Interviewer: The starting design is a nanobody against a DUF3783 domain-containing protein from Clostridiaceae.

The target sequence is: MNNNKVMLIYGFHIGEIAKLDKLIEAKEIPGYKKISSEMSKMKISSILEGYKFEIYNGNLPKEKLVVFNNFNDVEINVAIKCLKEISKGIIMAVVTPTSIDWTFEYLLEHLIEERQWYKDNNPTK

The nanobody sequence is: QVQLQESGGGLVQAGGSLRLSCAASGRTFIGFEMAWFRQTPGKEREFVAAIPARRGSTLYADSVKGRLTISRGNAKNTVSLQMNVLKPDDTAVYYCAAYQFLEDGTRSYWGQGTQVTVSS

Structure prediction before any mutation:
């Protein structure tokens, strides 16, 4: 597992990122790394380690995604509140033992399927 | 609200077996990834095994492959770690973890740990 406190963000517009920058400073939450469709074949572990690769642009879904790495409960709660002030419909997850070795595109597809599954099954019953 | 409780730890001789269990309380854990970690004093928590929420294969650290097996119980709120051919190096506090995907966020949960001591 990677001990770096960072959130990976995807699909945010320039104005939304500017808002996030202000909230990170004001609320003292850990920072982010931007990820893009060019990184679609990179493993989450490689992205977290800071490796960069140029990959031809994939056809990734147009979604907003945030993946938290090594945030504690307080940090996650504050970050979620900040992100909800910026946009709606954000897919949010944590890095897990399973997902850290997935590619970005596989993780995004998986989370879209999980969101649909939750909608169809209401697992908090 | 969600609480994890480990059980099944204890003292065992090298070559022996133990079965750890992790029970979740509060709410059903449909869609949770579950994992086991371990920690010895002065070291970082080490990944042991994980079982995905719905899709994918179980995962194991190289140091435990073939000796430890993670599985879900019939109830949606338990996970077990069958530990065979135990070695003194397996001595640690074992922690259960759960990872929750939510429509409007995400959470992770940790148990308080259970001690496993393997004597030679």
């Amino acid at each position: 597992m990677n001990n770096n406190k960072v959130m990976l963000i995807y699909g945010f517009h320039i104005g939304e990122i500017a808002k996030l920058d202000k909230l990170i400073e004001a609320k003292e939450i850990p920072g982010y790394k931007k990820i893009s469709s060019e990184m679609s074949k990179m493993k989450i572990s490689s992205i977290l380690e800071g490796y960069k690769f140029e990959i031809y642009n994939g056809n990734l879904p147009k979604e907003k995604l945030v993946v938290f790495n090594n945030f504690n409960d307080v940090e996650i709660n504050v970050a979620i509140k900040c992100l909800k002030e910026i946009s709606k419909g954000i897919i949010m997850a944590v890095v897990t033992p399973t997902s850290i070795d997935w590619t970005f595109e596989y993780l995004l597809e998986h989370l879209i399927e999980e969101r649909q599954w939750y909608k169809d099954n209401n697992p908090t019953k | 609200q969600v609480q994890l409780q480990e059980s099944g730890g204890g003292l065992v001789q090298a070559g022996g077996s133990l079965r750890l269990s992790c029970a979740a309380s509060g709410r059903t854990f449909i869609g949770f990834e579950m994992a086991w970690f371990r920690q010895t004093p002065g070291k970082e928590r080490e990944f042991v095994a994980a079982i995905p929420a719905r899709r994918g294969s179980t995962l194991y650290a190289d140091s435990v492959k073939g000796r430890l097996t993670i599985s879900r119980g019939n109830a949606k709120n338990t996970v077990s770690l069958q530990m065979n051919v135990l070695k003194p190096d397996d001595t640690a506090v074992y922690y259960c973890a759960a990872y929750q995907f939510l429509e409007d966020g995400t959470r992770s949960y940790w148990g308080q740990g259970t001690q496993v001591t393997v004597s030679s």

How does it sit?

Designer: Every structure and binding outcome here is computed, with nothing measured. Numbering runs sequentially along each chain, without an antibody scheme. The nanobody's F37, F47, A50 and Y99 gather around the target's P97, and its E33 hydrogen-bonds to T96 and T98 on either side. In CDR2, R54 and R55 form salt bridges with the target's E114 and E113. CDR3 lies between a target helix and strand, with F101 against L111, E114, R115, Y118 and I91, and T106 against A93. This design is the template, the reference for each mutant until one outranks it.

Interviewer: What happens with A50P, F101L and S108Y?

Designer: The mutant ranks far lower, with no reliable placement on the target. In the template, A50 touches the target's P97, F101 leans on the helix, and S108 only grazes D73. Proline could distort the nanobody strand at position 50, but these substitutions cannot be judged separately.

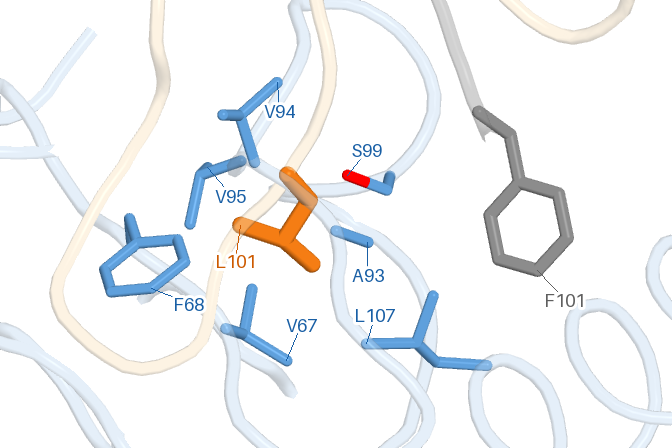
F101L overlaid on the template's pose near target A93, V94 and L107, with the old side chain gray, the new one orange and target residues blue. Each close-up shows one of several predicted models, with close polar atoms joined by dashes; only those that persist from model to model count as bonds in the text.

Interviewer: And E33K with F101M?

Designer: That is computed to be strongly unfavorable, and no dependable complex emerges. E33 accepts hydrogen bonds from the target's T96 and T98, including the T98 backbone. Lysine cannot accept them, a plausible cause, although methionine also removes the ring at 101.

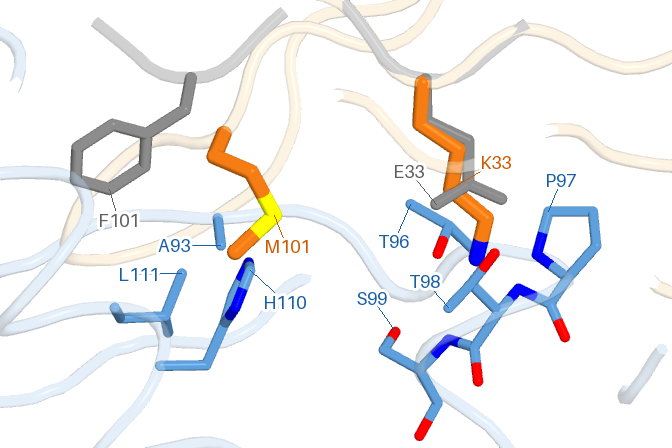
E33K and F101M overlaid on the template's pose, with target T96, T98, H110 and L111.

Interviewer: How about P52S, T106P and R107E?

Designer: They rank much lower, and the binding mode is uncertain. P52 rests on the target's T98 and T106 on A93, while R107 brushes D73 and N77. A glutamate near D73 might be repelled, though the other substitutions could matter too.

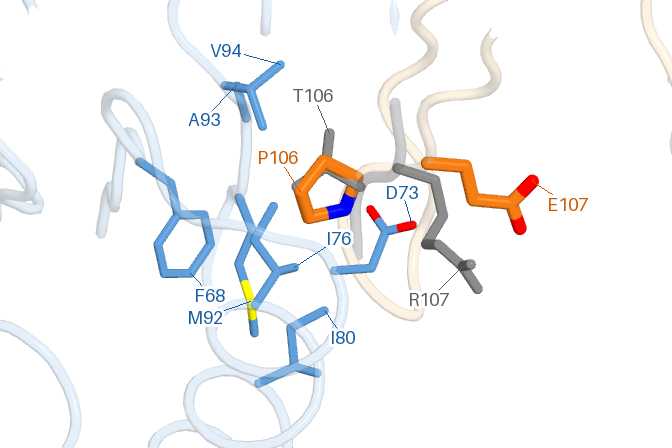
T106P and R107E beside target D73, I76, M92 and A93.

Interviewer: What if CDR2 takes P52G and R54S?

Designer: The mutant falls far below the template, without a trustworthy pose. Serine cannot reproduce R54's salt bridge to the target's E114 or its reach across W117, and glycine has no side chain to lay on T98. Either loss could contribute.

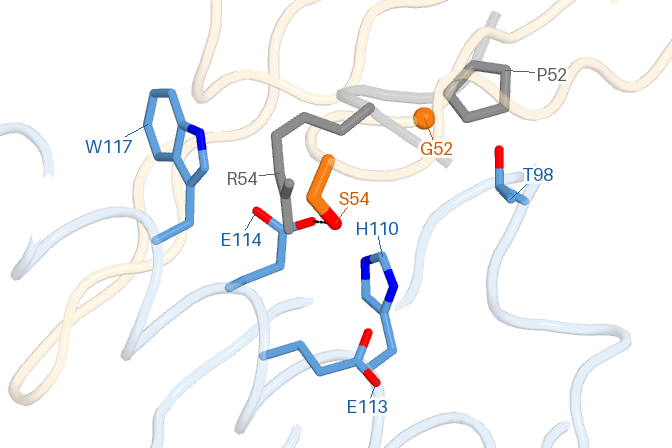
R54S and P52G with target T98, E114 and W117.

Interviewer: Where do T28M, E33T and L59Y land?

Designer: Much lower, with the docking unresolved. T28 has no lasting contact, but E33 and L59 both meet the target's T98. Threonine may be too short for the glutamate's hydrogen bonds, and tyrosine may crowd the same spot.

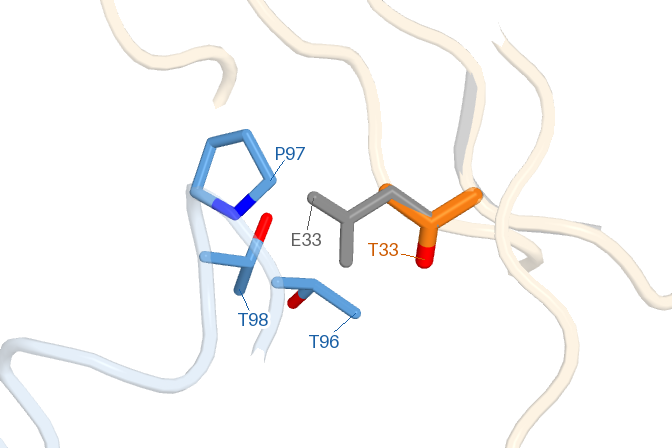
E33T overlaid on the template's pose beside target T96, P97 and T98.

Interviewer: What about D104P and T106F in CDR3?

Designer: The pair is computed to be unfavorable. Proline gives up D104's salt bridge to the target's K84 and finds no stable partner. F106 covers M92 as well as A93, and the nanobody's R107 gains a hydrogen bond to N77. Those gains apparently fail to offset the lost charge pair or a stiffer loop.

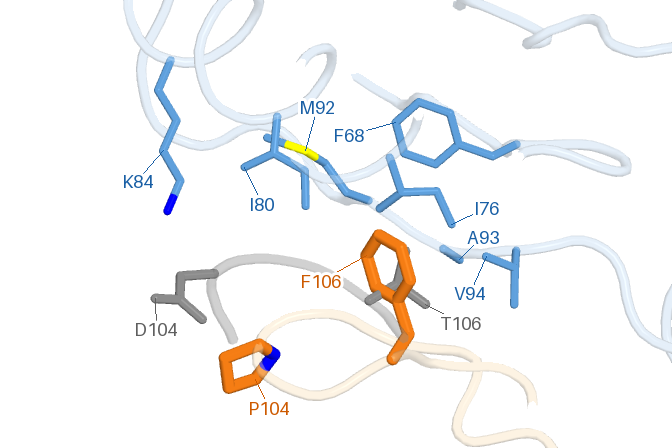
T106F and D104P with target K84, M92 and A93.

Interviewer: How do P52N and G105R fare?

Designer: They rank far lower, and the model cannot place the nanobody with confidence. P52 touches the target's T98, and G105 just skims M92. Arginine may not fit where the loop passes so near the strand, but the asparagine's share is unknown.

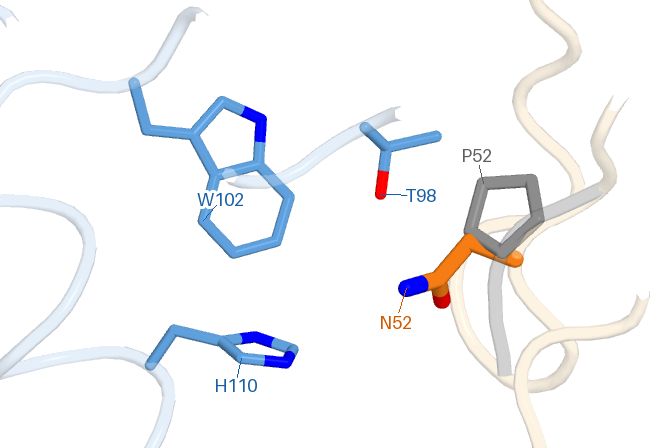
P52N near target T98, W102 and H110.

Interviewer: And F32H, P52R and R55Q?

Designer: This mutant ranks higher and becomes the template. R52 keeps proline's contact with the target's T98, extends to W102 and H110, and hydrogen-bonds to H110. Q55 trades the E113 salt bridge for a hydrogen bond to E114, while R54 picks up E113. H32 grazes E114, where phenylalanine had no steady partner. The nanobody's I30 also reaches Y118, and R107 bonds to N77. Arginine's length suits a reach toward those aromatic rings, but the credit belongs to the set.

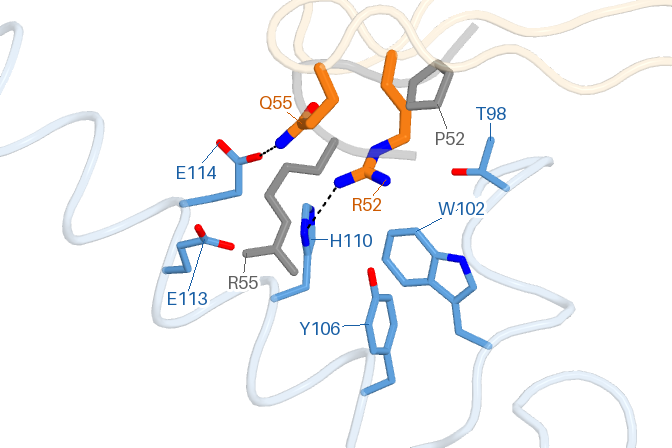
P52R and R55Q with target T98, W102, H110, E113 and E114.

Interviewer: On that template, what do A50D and L59P do?

Designer: They are computed to be very unfavorable, leaving no credible pose. A50 sits at the edge of the target's P97 and T98, and L59 lies against T98. Aspartate could bury a charge there, and proline could disrupt the nanobody's strand.

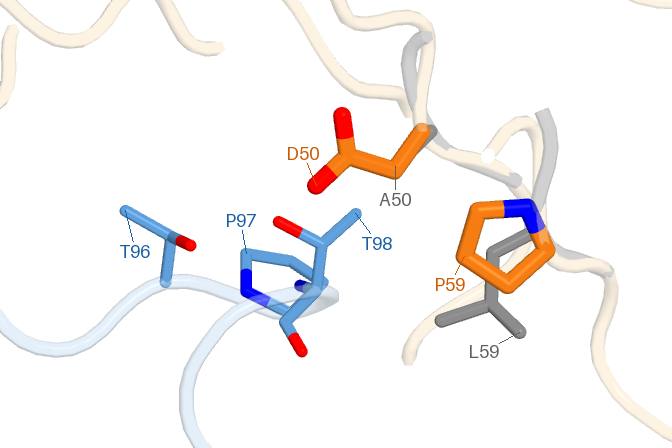
A50D and L59P overlaid on the template's pose near target T96, P97 and T98.

Interviewer: What about F101L with T106P?

Designer: It ranks about level, so the template stays. Residue 101 moves from the target's L111 and E114 to A93. P106 keeps threonine's packing on F68, M92, A93 and V94 but loses its hydrogen bond to the V94 backbone. The nanobody's I30, Y99 and R107 also lose contacts with Y118, V94 and N77, respectively. The contacts don't explain why this costs so little. Both substitutions appeared in much lower-ranking mutants, so their companions or the older template probably mattered there.

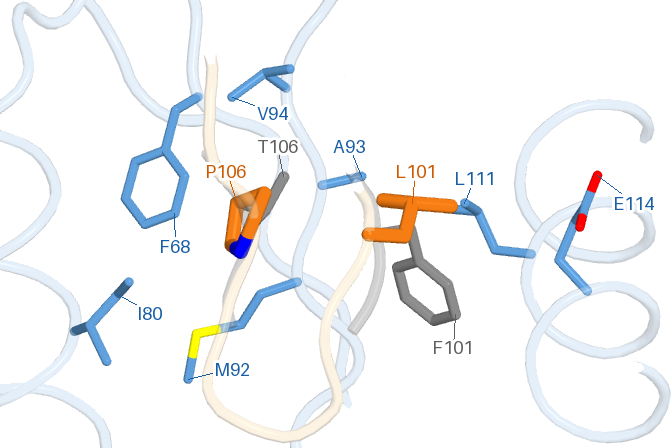
T106P and F101L among target F68, M92, A93, V94 and L111.

Interviewer: And E33K together with E103R?

Designer: That ranks far lower, with no convincing arrangement. Lysine again replaces the acceptor serving the target's T96 and T98. E103 only brushes I90, K119 and K125, but arginine would bring positive charge near those lysines. Both reversals are suspects.

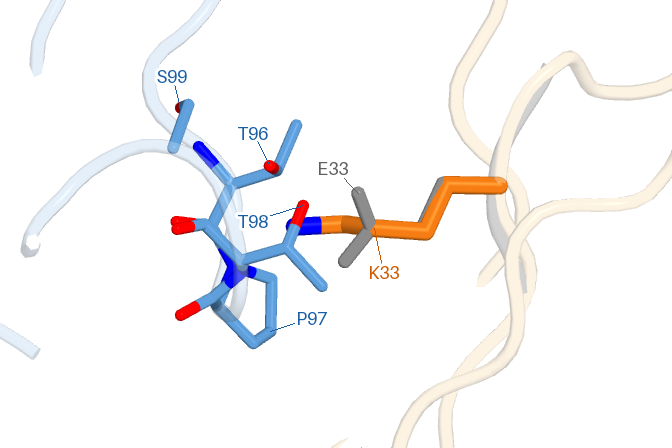
E33K overlaid on the template's pose, with target T96, P97, T98 and S99.

Interviewer: What comes of R54Y and T106W?

Designer: They are computed to be strongly unfavorable, and the nanobody shifts. Y54 lies along the target's helix and hydrogen-bonds to E113, but the salt bridges to E113 and E114 vanish. W106 keeps touching V94, yet leaves F68, M92 and A93 for D73, I76 and N77. Despite new contacts from I30 and R52, the nanobody's F37 comes off M1 and P97, and Q55 loses E114. The bulkier rings may be prying it out of position.

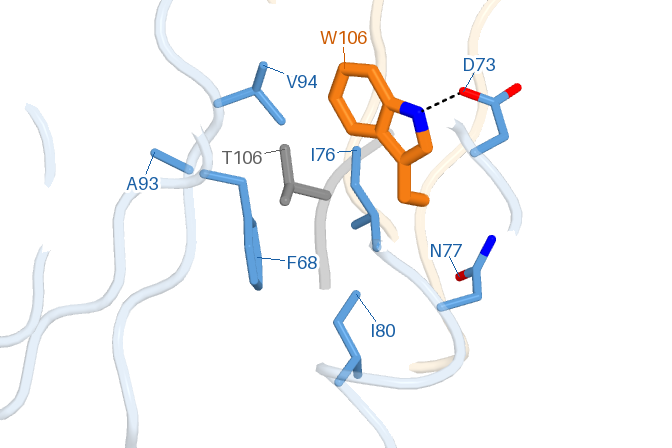
T106W with target D73, I76, N77 and V94.

Interviewer: How does F101L do with T106I?

Designer: It is computed to be favorable and becomes the template. L101 leaves the target's L111, keeps E114 and adds W117 and Y118. I106 packs against A93 and L111, and its backbone hydrogen-bonds to the backbones of M92 and V94, like a neighboring strand. The nanobody's I30 gains W117 and E103 gains Y118 and K119, although R52 loses its H110 bond, R54 its E113 bridge and E33 its packing on T96.

This mutant differs from the F101L and T106P one only at 106, so alongside leucine, isoleucine is preferred to proline. A likely reason is that it combines a nonpolar, strand-friendly side chain with the backbone NH that proline lacks.

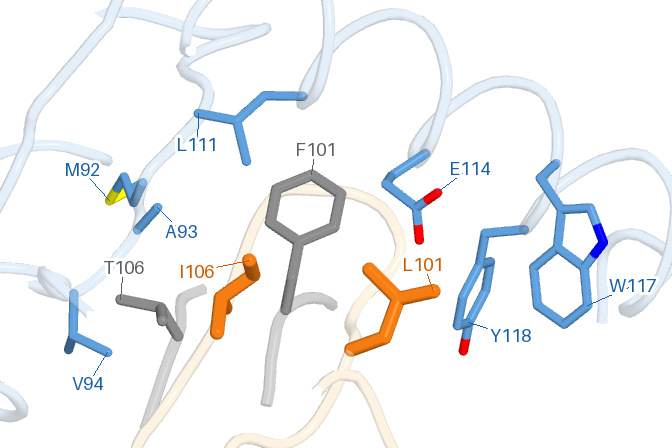
T106I and F101L with target M92, A93, V94, L111, W117 and Y118.

Interviewer: What about Y99H, D104S and G105N?

Designer: The mutant ranks much lower, and its position is unsettled. Y99 spans the target's V94, T96 and P97, which a smaller, more polar histidine may cover poorly. D104 pairs backbone to backbone with M92, and G105 skims I91 and M92, so changing them might also upset the loop's shape.

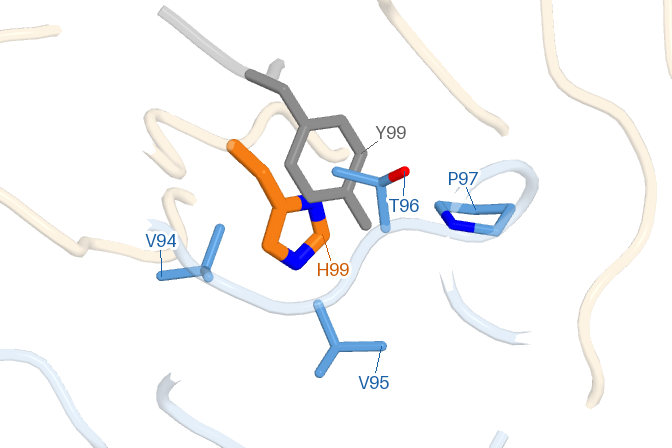
Y99H overlaid on the template's pose beside target V94, V95, T96 and P97.

Interviewer: And I30S, H32Y and R107E?

Designer: Far lower, with no pose to rely on. All replace residues that now engage target helices: I30 lies on W117 and Y118, H32 hydrogen-bonds to H110 and touches E114, and R107 crosses I76 and I80 while bonding to N77. Serine offers less nonpolar surface, tyrosine needs more room and glutamate reverses the charge, so any could contribute.

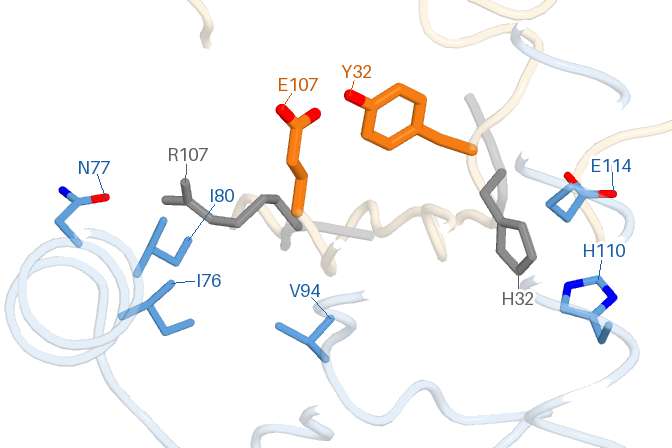
R107E and H32Y overlaid on the template's pose, with target I76, N77, I80, H110 and E114.

Interviewer: What happens with L101W, E103Q and D104W?

Designer: They are computed to be markedly unfavorable. W101 keeps the target's E114 and Y118 but loses W117. Q103 loses K119 and hardly reaches Y118. W104 retains the backbone bond to M92 and packs on M92 and I80, while the nanobody's R107 loses I80 and L59 loses T98. The tryptophans may displace useful contacts, and glutamine lacks the charge to attract K119.

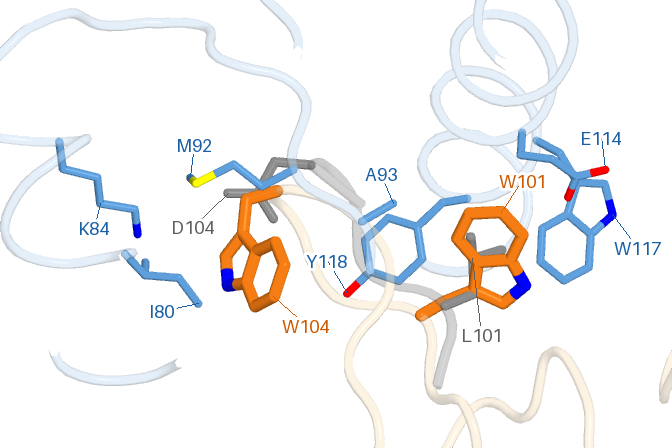
L101W and D104W with target I80, M92, E114, W117 and Y118.

Interviewer: How about H32N and E33L in CDR1?

Designer: They rank far lower, without a well-defined complex. Leucine's side chain cannot make E33's hydrogen bonds to the target's T96 and T98, and asparagine may fall short of H32's partner, H110. Lysine, threonine and leucine at 33 all accompany large drops, which points to the glutamate, though it is never replaced alone.

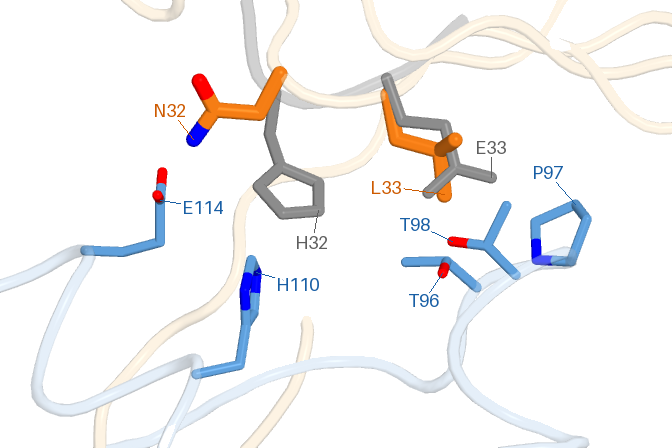
E33L and H32N overlaid on the template's pose near target T96, T98, H110 and E114.

Interviewer: And E103R with R107E?

Designer: The swap ranks much lower, and the placement is again doubtful. E103 lies against the target's Y118 and K119, and R107 against I76, N77 and I80. Net charge is unchanged, which suggests that the location of each side chain matters.

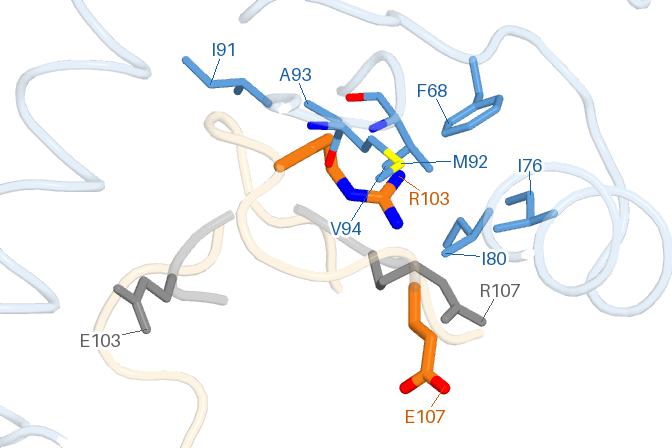
E103R and R107E overlaid on the template's pose, with target I76, I80, I91 and M92.

Interviewer: Which design is best overall?

Designer: The template carrying F32H, P52R, R55Q, F101L and T106I. It ranks far above the start, and its interface is predicted with confidence.

Its sequence is: QVQLQESGGGLVQAGGSLRLSCAASGRTFIGHEMAWFRQTPGKEREFVAAIRARQGSTLYADSVKGRLTISRGNAKNTVSLQMNVLKPDDTAVYYCAAYQLLEDGIRSYWGQGTQVTVSS

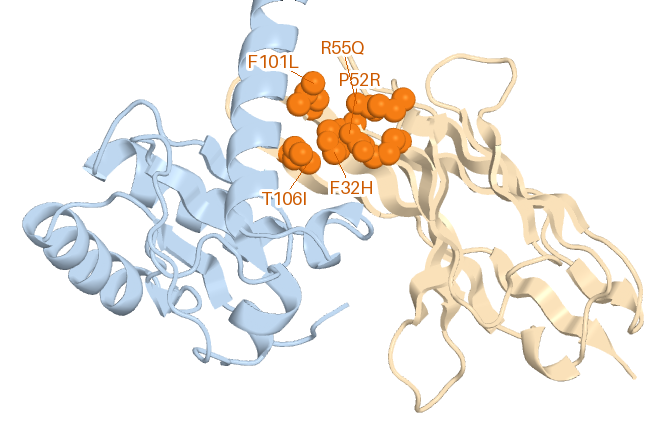
The whole final complex, with the target pale blue, the nanobody pale orange and side chains that differ from the start as orange spheres.

Interviewer: What does this target want from a binder?

Designer: The predictions favor covering the target's P97 with aromatic and nonpolar residues, here F37, F47, A50, L59 and Y99, while a glutamate at 33 accepts hydrogen bonds from T96 and T98. Along the target's M92 to V94 strand, they favor backbone pairing from nanobody positions 104 and 106, with isoleucine at 106.

For the target's helix from H110 to K119, the preferred design puts medium-sized aliphatic residues at 30 and 101 against W117 and Y118, histidine at 32 by H110, arginine at 54 by E114 and glutamate at 103 by K119. Long arginines at 52 and 107 reach the target's W102 and its I76 to I80 patch.

The predictions disfavor mutants that replace E33 or R54, reverse the charge at 103 or 107, put proline at 50, 59 or 104, or crowd CDR3 with large aromatics. Because those substitutions all come in combinations, each warning is an inference.